Client: Which surface does this nanobody cover? The target is a BolA/IbaG family iron-sulfur metabolism protein from Gammaproteobacteria.

Target sequence: MQDTIAKRLREAIAVEHLEVNMDGDRCALLVVSDAFEGLNAVKRQQLVYQHIGEFISSGEIHAVSINALTGAQWRAK

Starting nanobody: QVQLVESGGGLVQAGDSLRLACAASGITDSIQTMGWFRQAPGKEREYIARIIWITGTTYYADSVKGRYTISRDNAKNTAYLQMNSLKPEDTANYYCAASDFIFVEDKIEDLAYWGQGTQVTVSS

The predicted pose of the binder on its target:
Amino acid sequence: MQDTIAKRLREAIAVEHLEVNMDGDRCALLVVSDAFEGLNAVKRQQLVYQHIGEFISSGEIHAVSINALTGAQWRAK
Amino acid sequence: QVQLVESGGGLVQAGDSLRLACAASGITDSIQTMGWFRQAPGKEREYIARIIWITGTTYYADSVKGRYTISRDNAKNTAYLQMNSLKPEDTANYYCAASDFIFVEDKIEDLAYWGQGTQVTVSS
């Protein structure tokens, strides 16, 4: 499941950095992309969710947490 | 660090409506689900409703379906619970809760943030 999610996101978003962490049936995502530039947190998270929401609705994963950052936000860490 | 503050509780008559608000403050970007629970005297805490923050999708417990509506205002980081056709059985302390996860099922396992509650009393 982890590899499937990562492939879906890399195909849909030009990612600078991507972490897909599975803990049982729960998934935590860190997605870093300049595609998020100019978007507020809700909109950045929506952009990610639209590509992986089917895994939630199908029951393949039960919970997801989305951390979506621009490259600048990531590097400022 | 997210803080949740409920407001809007009070004493009303059966058949009345009330609107509760849950204002989130602090680092609110992590919130992905907000929900409401209630606890009547001598009873266990009961799930009422939740809203998925980024989609606006809503879910309701059967006990309140058709009478309660959960909504959100992203600009104010606030969730609302509109309660219509209130009954004495709805008397409880109402709690707001939030999670940094989106959940598909009614079960909410990782509620990281809880408010202190607001009392709703419905007299006959």

Consultant: It covers a helical face of the target, including A41, V42, Q45, Q46 and Y49, and neighbouring strands carrying R26 and A63 to I66. Numbering runs sequentially along each chain, with no antibody scheme. All structures and outcomes here are computed predictions, not measurements. Each mutant is compared with the parent, the best design up to that point.

Client: What does F101H do in CDR3?

Consultant: F101 lies against the target's R26, A63, V64 and S65. The substitution is expected to hurt. No reliable pose emerges; histidine may be too small and polar to cover this strand surface.

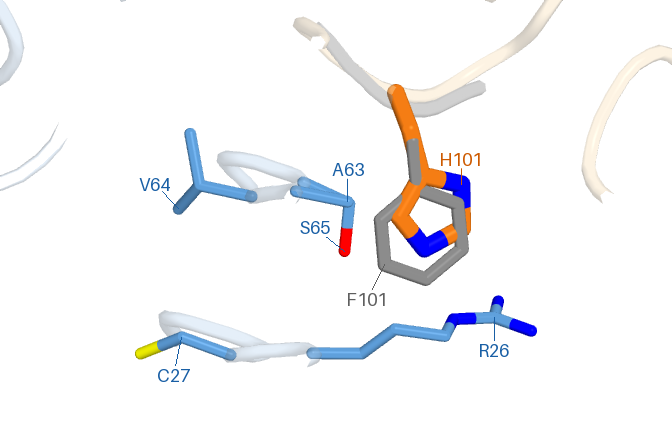
F101H beside target R26 and A63 to S65, with the old side chain gray, the new one orange and target residues blue. Each close-up shows one of several predicted models, with close polar atoms joined by dashes; the text goes by what most predictions agree on, which may be fewer bonds.

Client: And I54A, in CDR2?

Consultant: I54 nestles among target V42, Q45, Q46 and Y49, with a backbone hydrogen bond to Q46. This mutant is predicted to bind more weakly. Its placement is uncertain, but alanine probably leaves that helical patch underfilled.

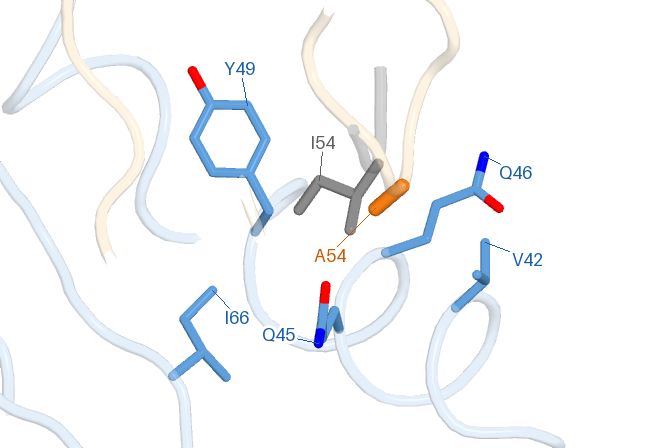
I54A with target V42, Q45, Q46 and Y49.

Client: What about I54N?

Consultant: Asparagine replaces the same helix-facing isoleucine, and a much weaker binder is expected. There is no trustworthy pose. Burying a polar amide where hydrocarbon fitted is likely costly.

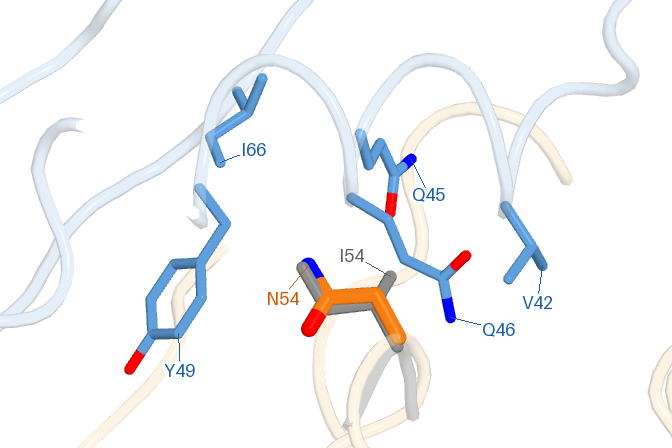
I54N near target V42, Q45, Q46 and Y49.

Client: Suppose we take I54N+E105I?

Consultant: Besides I54 on the helix, this changes CDR3's E105, which only grazes target H62. The pair is expected to hurt badly, again without a dependable pose. I54N alone could account for that, so we learn little about E105I.

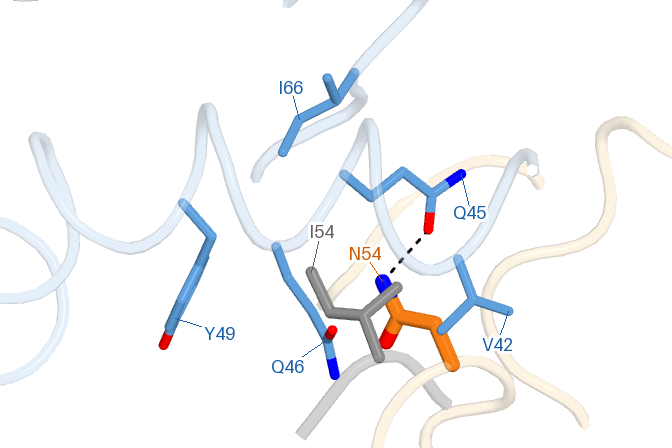
I54N from the double mutant, with target V42, Q45, Q46 and Y49.

Client: How does F101Y+E105Q fare?

Consultant: F101 covers the target's strands, while E105 skims its H62. This mutant is predicted to bind more tightly and becomes the parent. Y101 keeps the same four partners, Q105 brushes target G59 and H62, and the nanobody's F103 now rests on H62. Keeping the ring while adding a hydroxyl may help, as may removing a charge; neither substitution can be credited alone.

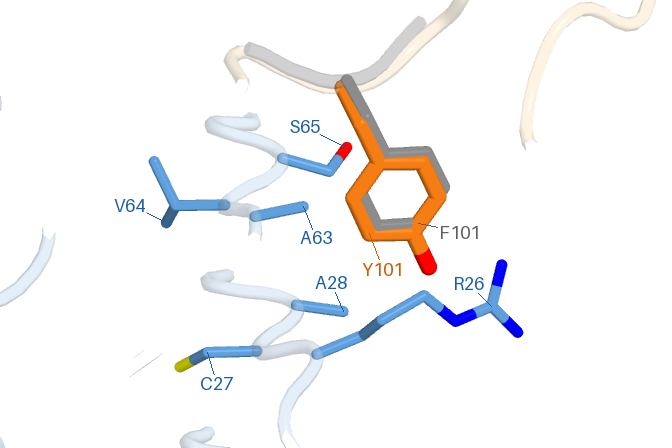
F101Y against target R26 and A63 to S65.

Client: What happens with Q32L, in CDR1?

Consultant: Q32 contacts target S65 and I66 and hydrogen-bonds to the I66 backbone. A much stronger binder is expected, so this is the new parent. L32 gives up that bond but touches target Q45 as well as S65 and I66, suggesting that a nonpolar side chain suits the gap between helix and strand.

CDR3 also adjusts. Its V104 gains packing and a backbone-to-backbone hydrogen bond with target H62, while D100 loses its backbone bond to target S65, and I102 and F103 stop packing against target V64 and H62, respectively.

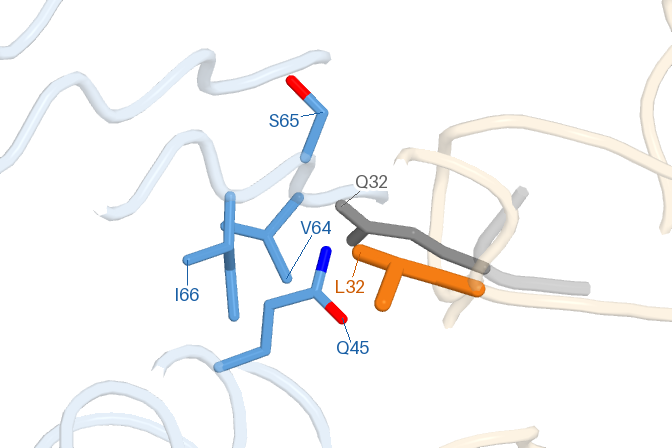
Q32L among target Q45, S65 and I66.

Client: And F103Q?

Consultant: CDR3's F103 rests on target A63. Predicted binding is weaker. Glutamine only grazes target H62 and A63, and although the nanobody's I102 regains target V64, losing the ring's nonpolar cover probably matters more.

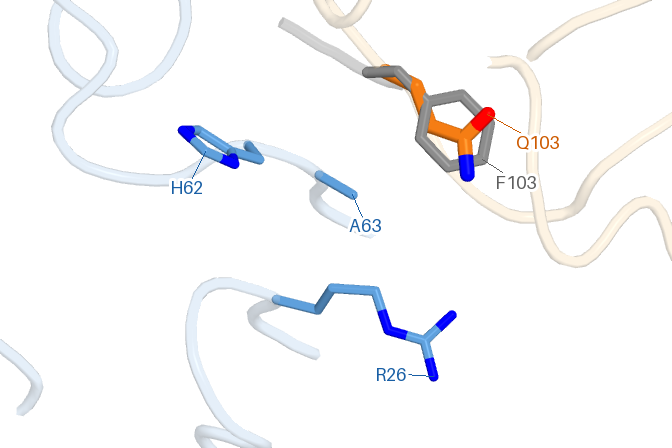
F103Q near target H62 and A63.

Client: What about D29L+S30L?

Consultant: In CDR1, D29 touches target A41 and makes a backbone hydrogen bond to Q45, which S30 only brushes. Together these are expected to hurt considerably. L29 keeps A41 but loses the bond, and L30 finds no consistent partner. The nanobody's V104 also lets go of target H62, despite other new CDR3 contacts. The leucines may disturb how the loops sit.

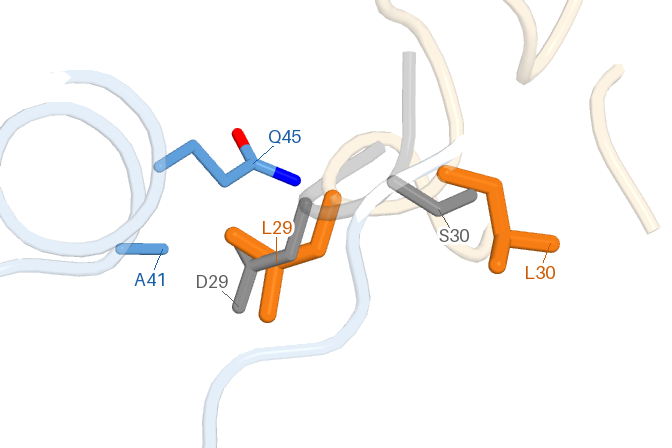
D29L+S30L beside target A41 and Q45.

Client: How about L32Y?

Consultant: L32 sits between target Q45, S65 and I66. With tyrosine, the nanobody is predicted to bind much more weakly. No convincing pose results; the ring is plausibly too bulky for that gap.

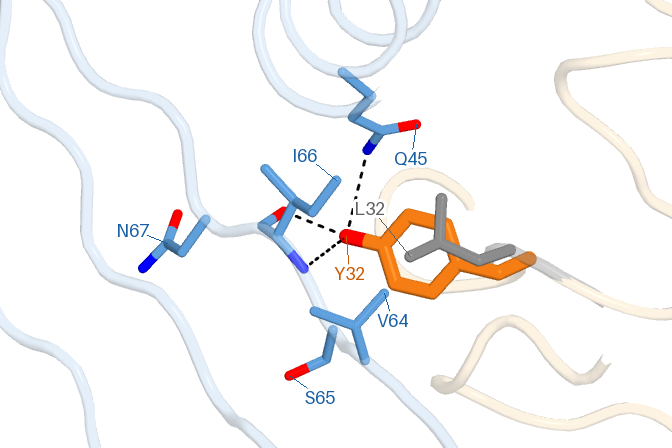
L32Y with target Q45, S65 and I66.

Client: What does I54A do in this parent?

Consultant: I54 still meets its four partners on the target's helix. Here a far weaker binder is expected. Alanine keeps the backbone bond to target Q46 but packs only against Q45, supporting the idea of an underfilled patch. CDR3 picks up other contacts, but its V104 leaves target H62.

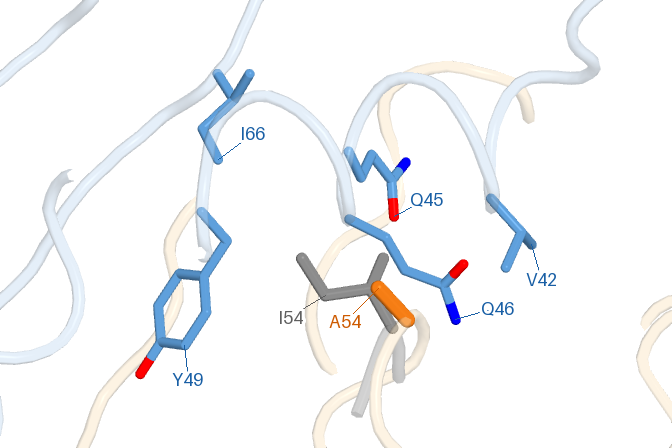
I54A next to target V42, Q45, Q46 and Y49.

Client: And Y101L+E109W?

Consultant: Y101 spans target R26 and A63 to S65, while E109, also in CDR3, hardly reaches R26. The combination is expected to hurt. L101 misses target V64, W109 makes no lasting contact, and the nanobody's V104 releases target H62. Leucine may cover the strands less well than a ring, though the two effects cannot be separated.

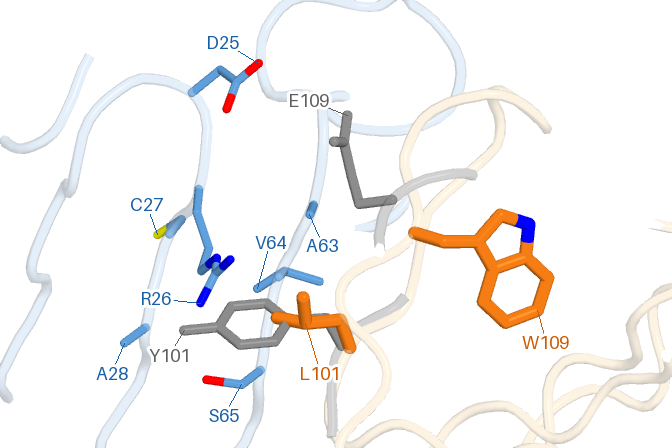
Y101L+E109W near target R26 and A63 to S65.

Client: What comes of I102F+V104G?

Consultant: I102 touches target Y49 and pairs backbones with V64; V104 touches target I56 and H62 and pairs backbones with H62. Much weaker binding is predicted, with no reliable pose. Phenylalanine might crowd the site, while glycine removes packing and could loosen the pairing.

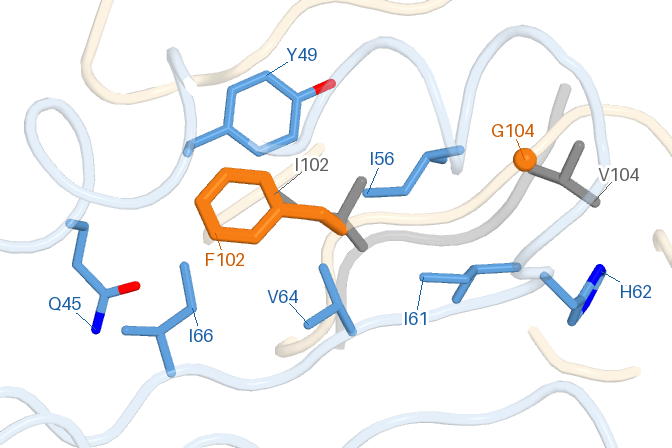
I102F+V104G with target Y49, I56, H62 and V64.

Client: And I102L by itself?

Consultant: It changes only the branching of the residue that meets target Y49 and V64. This is expected to hurt severely. With the pose uncertain, I can only infer that isoleucine's beta-branched shape fits better or favors the extended backbone needed for pairing.

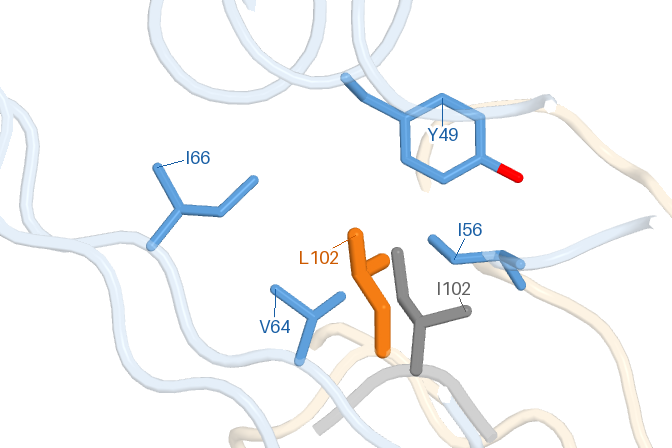
I102L near target Y49 and V64.

Client: What about I54L+Y101W?

Consultant: I54 faces the target's helix and Y101 its strands. The mutant is expected to be a much weaker binder. Yet L54 keeps all its partners, W101 adds target C27 and A28, and the nanobody's I102 regains target V64. The nanobody's L32 does lose target I66, but the contacts don't readily explain so large a drop.

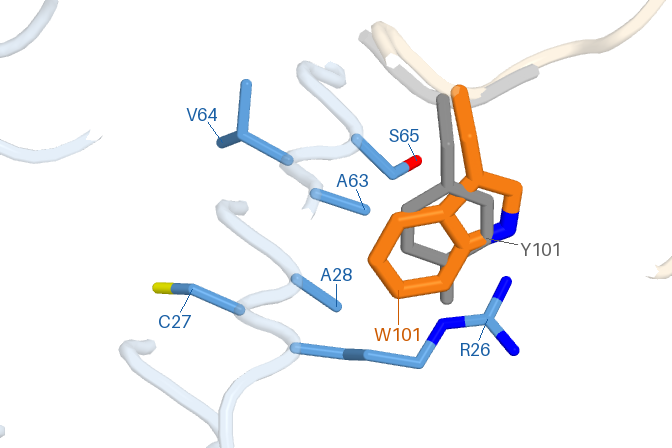
Y101W against target R26 to A28 and A63 to S65.

Client: How does T55F fare?

Consultant: CDR2's T55 leans on target Y49. This mutant is predicted to bind more weakly. F55 adds target Q46, but the nanobody's I54 loses Y49 and its V104 loses H62. Although CDR3 forms other contacts with target R26 and H62, the ring seems to displace a better arrangement.

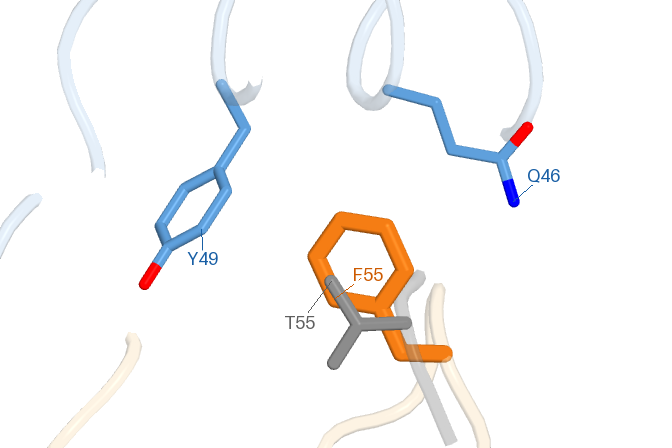
T55F beside target Q46 and Y49.

Client: And S30G?

Consultant: S30 just brushes target Q45. The substitution is expected to hurt. Glycine brushes it too, and the nanobody's I102 regains target V64, so contacts offer no explanation. Perhaps CDR1 becomes too flexible.

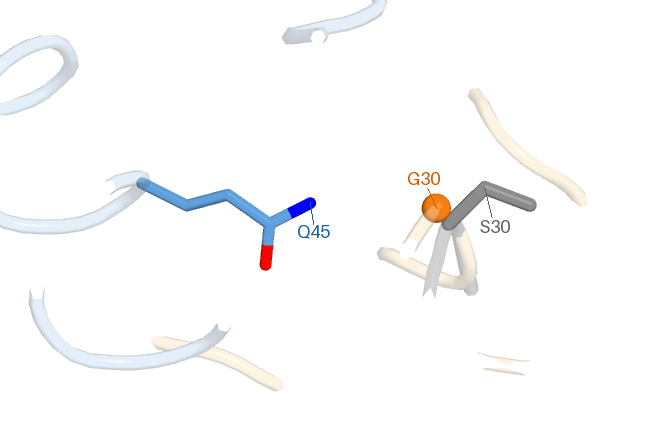
S30G near target Q45.

Client: What does D29N+I54V do?

Consultant: D29 meets target A41 and Q45, and I54 lies along the same helix. The prediction is for far weaker binding, without a dependable pose. Valine may underfill the patch, or the lost charge may matter; either could be responsible.

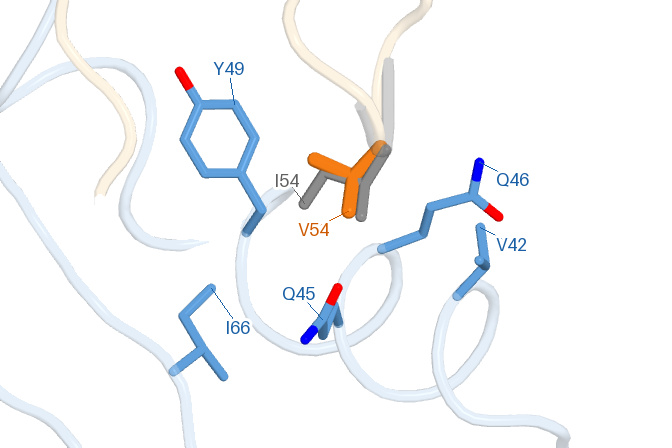
I54V with target V42, Q45, Q46 and Y49.

Client: Which design comes out best overall?

Consultant: Q32L+F101Y+E105Q, which is predicted to bind much more tightly than the starting nanobody, with moderate confidence in its interface.

Its sequence: QVQLVESGGGLVQAGDSLRLACAASGITDSILTMGWFRQAPGKEREYIARIIWITGTTYYADSVKGRYTISRDNAKNTAYLQMNSLKPEDTANYYCAASDYIFVQDKIEDLAYWGQGTQVTVSS

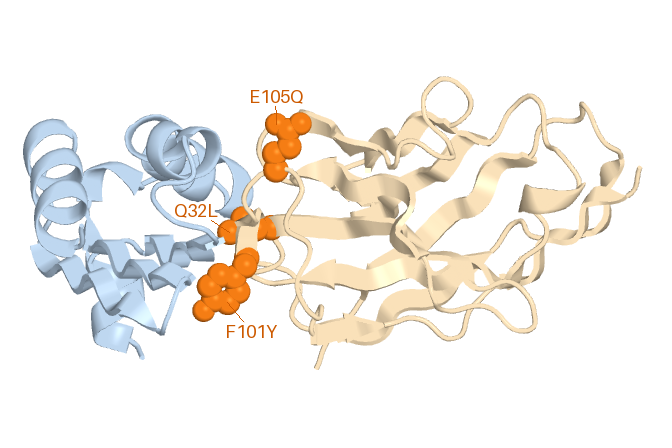
The whole final complex, with the target pale blue, the nanobody pale orange and side chains that differ from the start as orange spheres.

Client: So what does this target want from a binder?

Consultant: The predictions favor closely fitted nonpolar side chains, plus backbone pairing with target V64 and H62. On the nanobody, that means leucine at 32 between helix and strand, isoleucine at 54 on the helix, and isoleucine at 102 against target Y49. They favor rings over the strands, with tyrosine at 101, alongside Q105, and phenylalanine at 103. Keep S30 and T55, and probably D29 and V104, though those two change only in double mutants.

Avoid small or polar residues at 54, histidine at 101, glutamine at 103, and aromatic bulk at 32 or 55. Extra contacts alone are a poor guide, and even leucine for isoleucine at 102 is predicted to weaken binding sharply.